# Stepwise changes to a minibinder against a MalT-like TPR protein

The target is a MalT-like TPR region domain-containing protein from Hyphomonadaceae, possibly a single domain of it.

Target sequence: MAQIAMIEGRYEEAETYLLGALANVGIYYRPRGFDHLSYIADLAENRALADDFEGAQAYLDQAQTVIDQFHGEEGVWHPKLVMAEALLVAKRDGAEAGEAYLRESGMTSQIVSRSLIGSFGWERLGTLGVNTAAL

Starting binder: QLLKVTPDAFADSKFNLYENAFYEALSLLRKGMKEEAKEFAKEMRESVIEDYEMVAKALKNAEPEAKAKYEKILEMLENFIEDFDFLLQ

Co-folded model of the target and the binder:
Amino acid sequence: MAQIAMIEGRYEEAETYLLGALANVGIYYRPRGFDHLSYIADLAENRALADDFEGAQAYLDQAQTVIDQFHGEEGVWHPKLVMAEALLVAKRDGAEAGEAYLRESGMTSQIVSRSLIGSFGWERLGTLGVNTAAL
Amino acid sequence: QLLKVTPDAFADSKFNLYENAFYEALSLLRKGMKEEAKEFAKEMRESVIEDYEMVAKALKNAEPEAKAKYEKILEMLENFIEDFDFLLQ
């Protein structure tokens, strides 16, 4: 639902759906779990696609706050959050910056090939000029 | 057992579950918690197999117009088995 709206540029519709999904996941078995973080990552991605870089960063900061409060000192390495940050960096600072971020984060094409999330985010980064084939 | 929900609702729920479970196992690996990641991946792999068997049974009794949806669900579940196997090896 939200991914289709994002692809078609209907960013307010996508955000409304994602906020609703986020509110409902909070009733789930593990508060602030990986599915919760996945929705925040989608919200950040949606804002970055809409060229609202401050809004995207705010969602990424919100995700980090959740990690700090609920996932302990060890933290979390979440692929969707990595991809959302990479998209923001690529759009704001250029494709080479986005590629550098991905290399430092440890994201690889092998990891991305193991999930459907990679088909949308990885393709978007490639469209922006990020050299995803080298990763 | 027979599916209690539509094929589309089942697929959406299980895709979300297993995708995020895979991300959680990856996070554990990246933090150096290899044994915890493998234990979690093994538990999730077993859950995927249970769902696979349930969907395969439902496919045998499916109406013709629903068969293609069940077959796609089985393919999705096979892919998740491979994903968790990747983590276990």

Every structure here is generated by a model, and every effect on binding is predicted from those structures, not measured.

## Step 1: F86W

With F86W, in the binder's third helix, the modelled interaction gets stronger. The phenylalanine lies against target Q110 and R114, and tryptophan keeps both while reaching I111. The larger ring probably covers more of the nonpolar surface these side chains offer. W86 is carried forward, and this design becomes the incumbent.

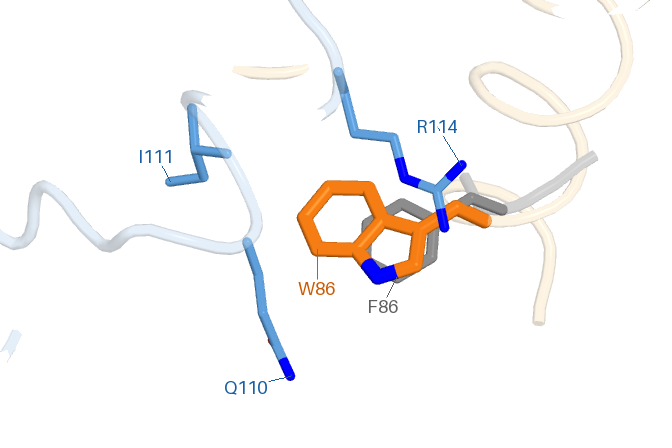
F86W beside target Q110, I111 and R114, with the old side chain gray, the new one orange and target residues blue. The close-ups each come from a single predicted structure, whose polar contacts are dashed; the text follows the consensus of the predictions, so the two can differ.

## Step 2: N16H+D83N

N16H+D83N strengthens the modelled interaction again. In the binder's first helix, N16 only grazes target D35 and Y39, whereas histidine rests against both and against I117. In the third helix, N83 trades the aspartate's salt bridge with target R114 for hydrogen bonds to that residue's side chain and backbone. Binder E19 also gains hydrogen bonds to the backbone of target L116 and I117.

Since the changes arrive together, neither can take the credit alone. Both join W86 in the incumbent.

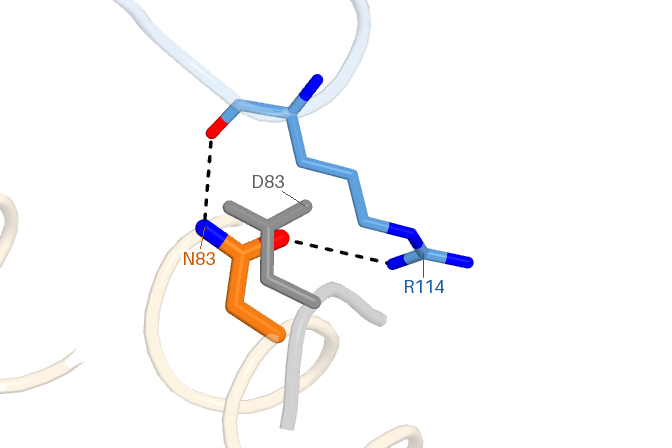
D83N next to target R114.

## Step 3: Y23Q

Y23Q makes the modelled interaction much weaker. Y23, in the first helix, sits among target F34, H78, P79 and K80 and hydrogen-bonds to S115. With glutamine, the binder cannot be placed reliably, so there are no new contacts to interpret. A flexible amide is presumably a poor substitute for a ring that fills this site. The incumbent keeps Y23.

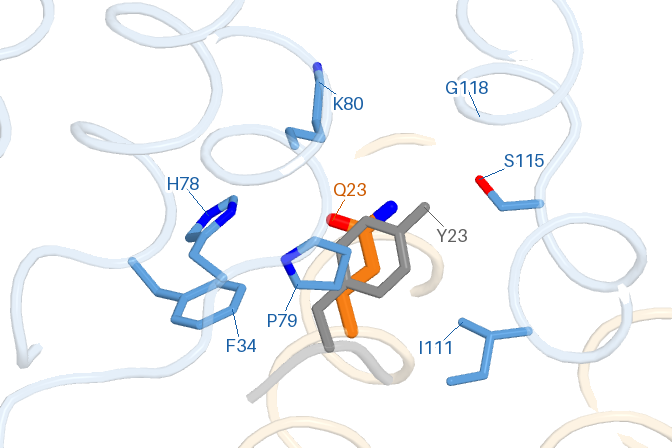
Y23Q among target F34, H78, P79, K80 and S115.

## Step 4: F22G

The modelled interaction weakens sharply with F22G. The first-helix phenylalanine leans on target R114, while glycine makes no consistent contact, and binder H16 and E19 lose some of theirs. Removing the ring likely leaves the arginine less covered, and glycine may also loosen the helix. F22 stays.

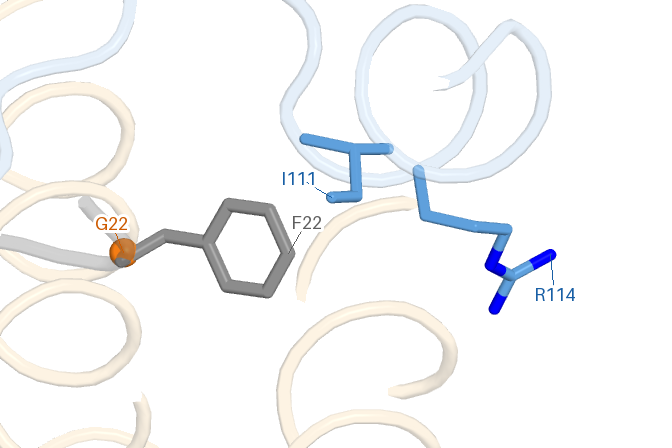
F22G near target I111 and R114.

## Step 5: E24R

After E24R, the modelled interaction is far weaker. Binder E24, in the first helix, touches target F34 and forms a salt bridge with target R30. Arginine keeps the F34 contact but loses the bridge. It also puts a positive charge near another, which plausibly adds to the cost. The change is discarded.

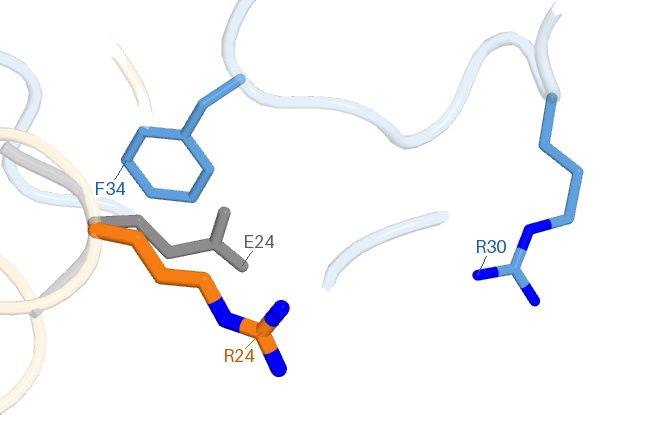
E24R with target R30 and F34.

## Step 6: E19Y+E24V

E19Y+E24V, both in the first helix, greatly weakens the modelled interaction. Binder E19 lies along target S115, L116 and I117 and hydrogen-bonds to the backbone of L116, I117 and G118. Tyrosine retains only nonbonded contact with S115 and L116. V24 touches target P31 and F34 but cannot form the salt bridge to target R30, and binder H16 loses its partners.

The new nonpolar contacts appear not to repay the lost polar ones, though the blame cannot be divided between the changes. Neither is kept.

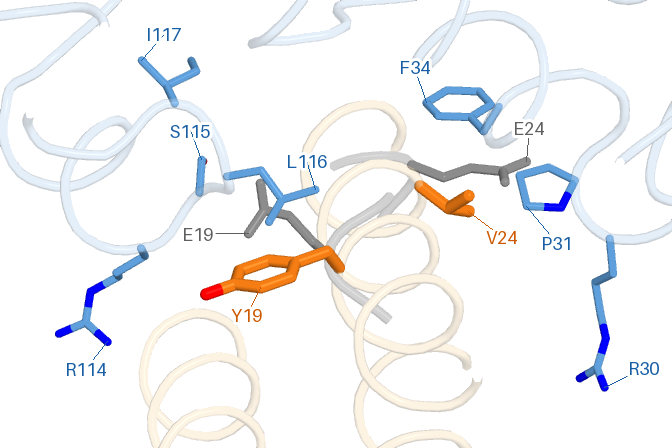
E19Y+E24V with target R30, P31, F34, S115, L116 and I117.

## Step 7: E19K

E19K also leaves the modelled interaction much weaker. Lysine abandons target S115 through G118 for a salt bridge with target D35, and the binder shifts position. A carboxylate can accept hydrogen bonds from backbone NH groups, while lysine's ammonium can only donate them. The new bridge seems a poor exchange for that grip, and E19 remains.

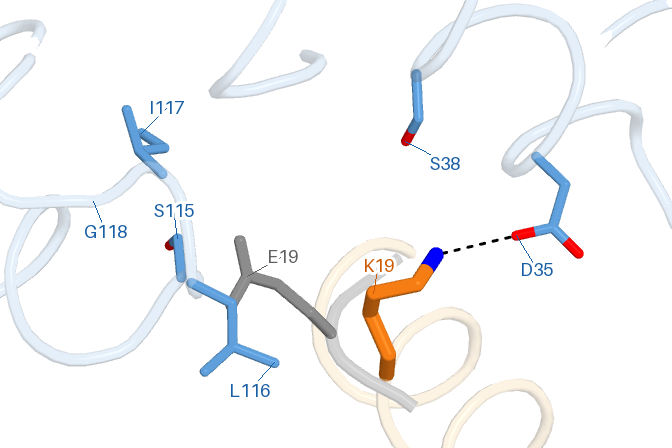
E19K with target D35 and the stretch from S115 to G118.

## Step 8: R30L

Changing the binder's own R30, in the first helix, to leucine (R30L) causes a large weakening of the modelled interaction. Arginine lies against target W77 and hydrogen-bonds to the backbone of S105. Leucine preserves the W77 contact but has no polar tip to reach S105, which suggests that nonpolar contact alone is insufficient here. The incumbent is unchanged.

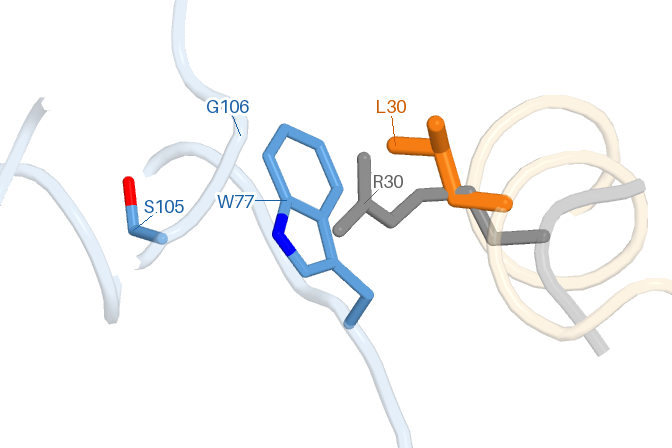
R30L beside target W77, S105 and G106.

## Step 9: K31I

The modelled interaction gets weaker with K31I. Binder K31, the next residue along, hydrogen-bonds to the backbone of target G75. Isoleucine merely brushes the loop from E74 to W77. Being shorter and nonpolar, it probably gives up the hydrogen bond without burying enough surface in return. K31 is retained.

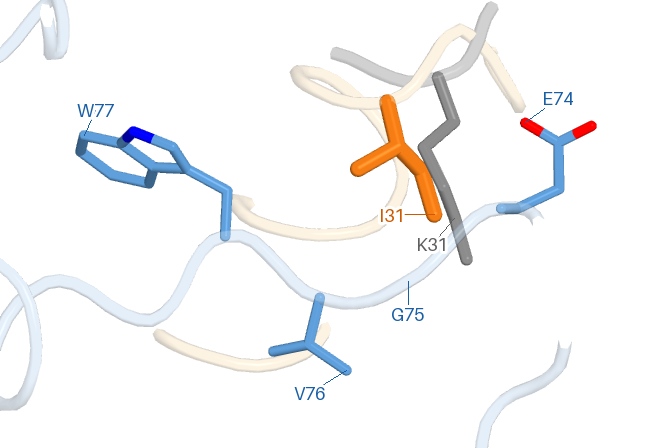
K31I at the target loop of E74, G75, V76 and W77.

## Step 10: H16Y

H16Y weakens the modelled interaction substantially. Tyrosine keeps the histidine's contacts with target D35, Y39 and I117 and even adds hydrogen bonds to the backbone of D35 and Y39, so the local contacts do not explain the result. Elsewhere, binder N20 loses its hydrogen bond to target H78 and binder E19 loses contact with L116. The larger ring may unsettle its neighbours, and H16 stays.

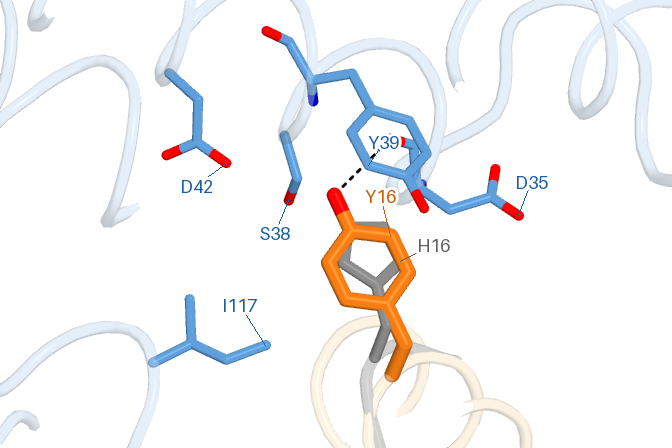
H16Y near target D35, Y39 and I117.

## Step 11: R30Y

With R30Y, the binder's modelled interaction is weaker than the incumbent's. Tyrosine touches target W77 and G106 but, like leucine, lacks the arginine's hydrogen bond to S105. The setback is smaller than with leucine, perhaps because the ring offers a broader surface. Arginine keeps the position.

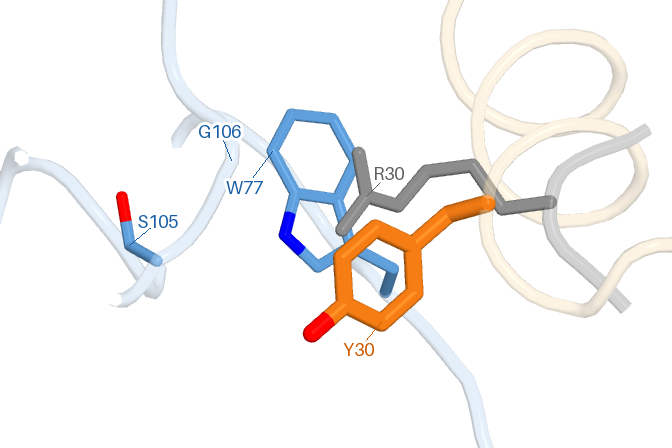
R30Y against target W77, S105 and G106.

## Step 12: F22Y+E82I

F22Y+E82I leaves the modelled interaction about the same. Y22 exchanges the phenylalanine's contact with target R114 for contact with I111, including a backbone hydrogen bond. In the third helix, I82 settles against R114, which E82 only skims. Binder N79 gains a hydrogen bond to R114, while binder Y23 loses its bond to target S115 and N83 its bond to the R114 backbone. The gains and losses may cancel, and neither change is adopted.

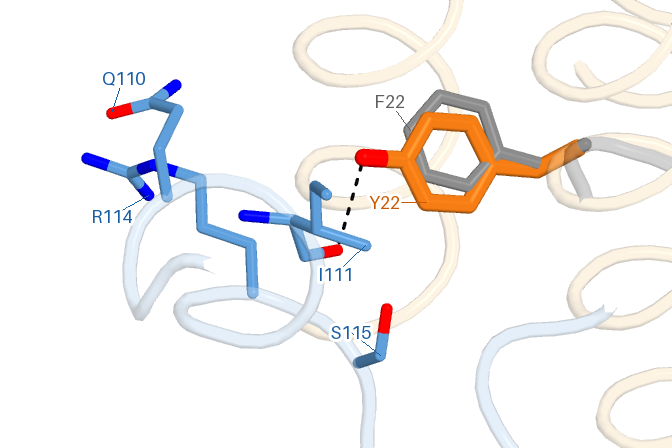
F22Y near target Q110, I111, R114 and S115.

## Step 13: H16W

A much weaker modelled interaction follows H16W. Tryptophan touches target D35, S38 and Y39 but no longer I117. Binder E19 loses its hydrogen bond to target G118, and binder N20 its bond to H78, the latter just as with H16Y. Together, the two variants suggest that a ring larger than histidine disturbs the nearby polar contacts. The change is dropped.

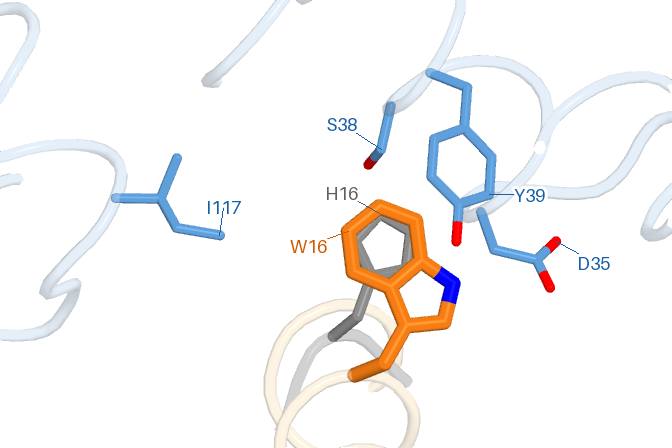
H16W among target D35, S38, Y39 and I117.

## Step 14: L17F

L17F makes no appreciable difference to the modelled interaction. Leucine, in the first helix, contacts target Y28 and Y29, while phenylalanine contacts only Y29. This patch seems to tolerate either nonpolar side chain without rewarding the larger one. The incumbent keeps L17.

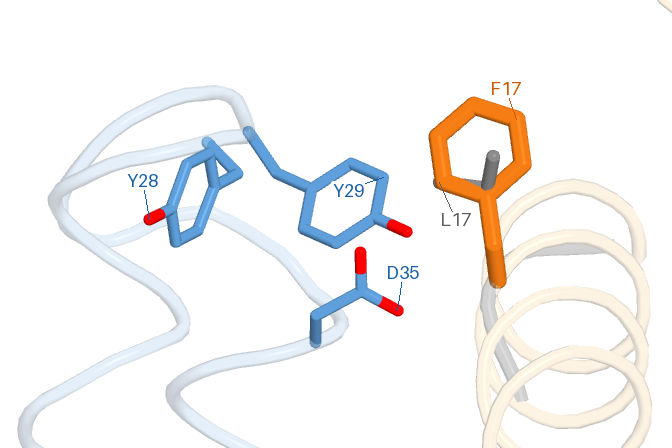
L17F beside target Y28 and Y29.

## Step 15: E19T

Under E19T, the modelled interaction becomes far weaker. Threonine scarcely reaches target S115, the backbone hydrogen bonds to L116, I117 and G118 disappear, and the binder moves. Tyrosine, lysine and threonine all miss those bonds, which suggests that glutamate's combination of reach and negative charge is what suits this site. E19 is kept.

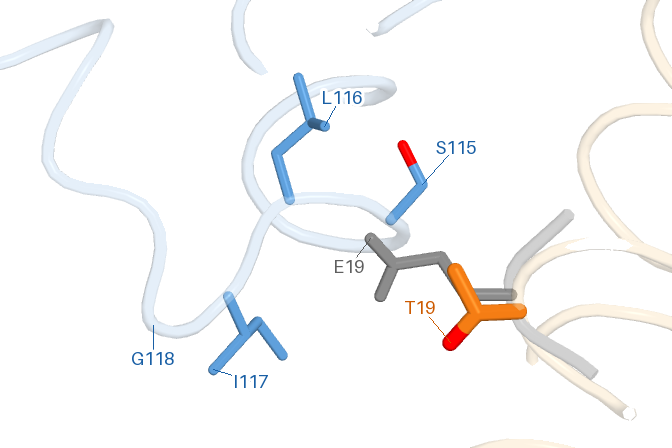
E19T facing target S115, L116, I117 and G118.

## Step 16: R30Y+F40Y

R30Y+F40Y markedly weakens the modelled interaction. Binder Y30 touches target W77, G106 and I111, with a backbone hydrogen bond to G106 replacing the one to S105. F40, in the second helix, has only slight contact with target Y29, and Y40 has none that persists. The pair fares worse than R30Y alone, implying a cost from F40Y in this background that its contacts hardly explain. Both changes are set aside.

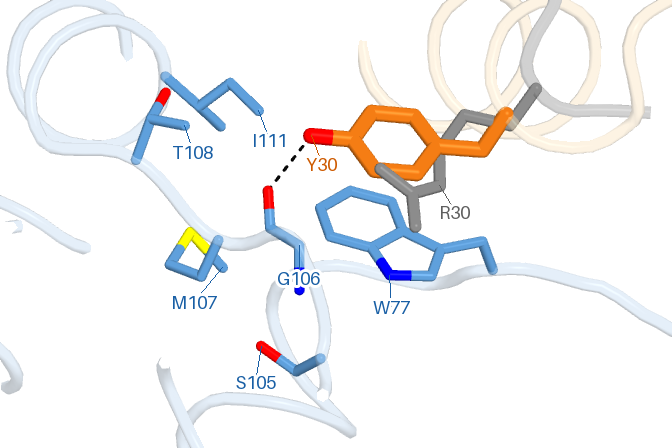
R30Y with target W77, S105, G106 and I111.

## Step 17: K31L+F40I

The modelled interaction is much weaker with K31L+F40I. Like isoleucine before it, L31 loses the hydrogen bond to target G75 and only grazes that loop. I40 loses the faint contact with target Y29, and the binder shifts on the target. The missing hydrogen bond probably contributes, but the share of each change is unknown. The incumbent stands.

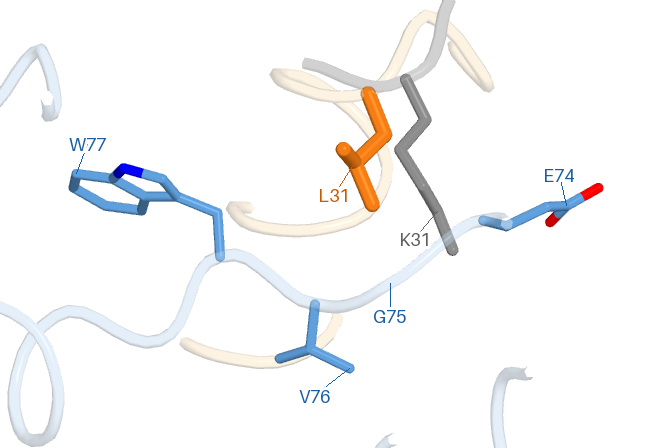
K31L along target E74, G75, V76 and W77.

## Step 18: Y23W

Y23W produces a far weaker modelled interaction. Tryptophan keeps target F34, P79 and the hydrogen bond to S115, and it reaches I111, but it loses H78 and K80. Binder H16 also loses contact with target D35 and I117. Considered alongside Y23Q, this suggests that the site needs tyrosine's particular shape, since neither a smaller polar group nor a larger ring replaces it. Y23 stays.

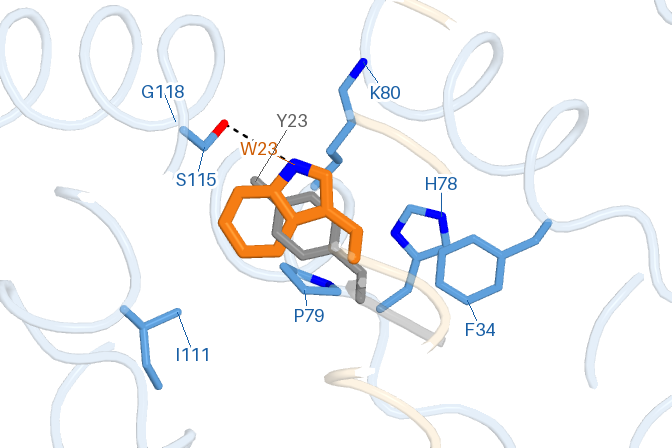
Y23W among target F34, H78, P79, K80, I111 and S115.

## The resulting design

The best design is the incumbent from step 2, carrying N16H+D83N+F86W. Its modelled interaction is much stronger than that of the starting binder, and its interface is predicted with confidence.

Final binder: QLLKVTPDAFADSKFHLYENAFYEALSLLRKGMKEEAKEFAKEMRESVIEDYEMVAKALKNAEPEAKAKYEKILEMLENFIENFDWLLQ

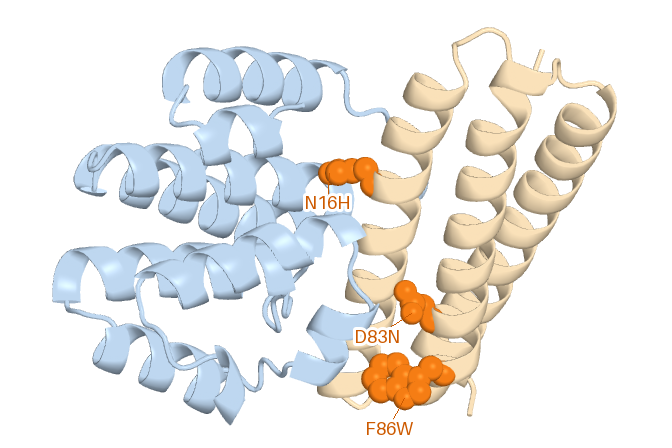
The final complex, with the target pale blue, the binder pale orange and the side chains that differ from the start shown as orange spheres.

## What the predictions favor for this target

The binder's first helix carries most of the interface. At its centre, the predictions favor tyrosine at 23, set among target F34, H78, P79 and K80, and glutamate at 19, bonded to the backbone of target L116 through G118. They also favor an acid at binder position 24, opposite target R30. Long, basic side chains suit binder positions 30 and 31, where arginine reaches the backbone of target S105 and lysine that of G75.

Histidine is preferred to larger rings at binder position 16, near target D35, Y39 and I117. Position 22 appears to need a substantial side chain such as phenylalanine, while 17 accepts leucine or phenylalanine. From the third helix, tryptophan at 86 is favored against target Q110 and R114, although its contact with I111 does not persist in the final model. Asparagine at 83 also meets R114, but its benefit is seen only together with H16.

The predictions disfavor charge reversal at binder positions 19 and 24, glycine at 22, and trading the polar tips at 30 and 31 for nonpolar bulk. Changes at 40 appear only in pairs, both predicted to bind much more weakly. Extra size pays at 86 but not at 16 or 23, so a larger side chain is favored only where it leaves the surrounding contacts intact.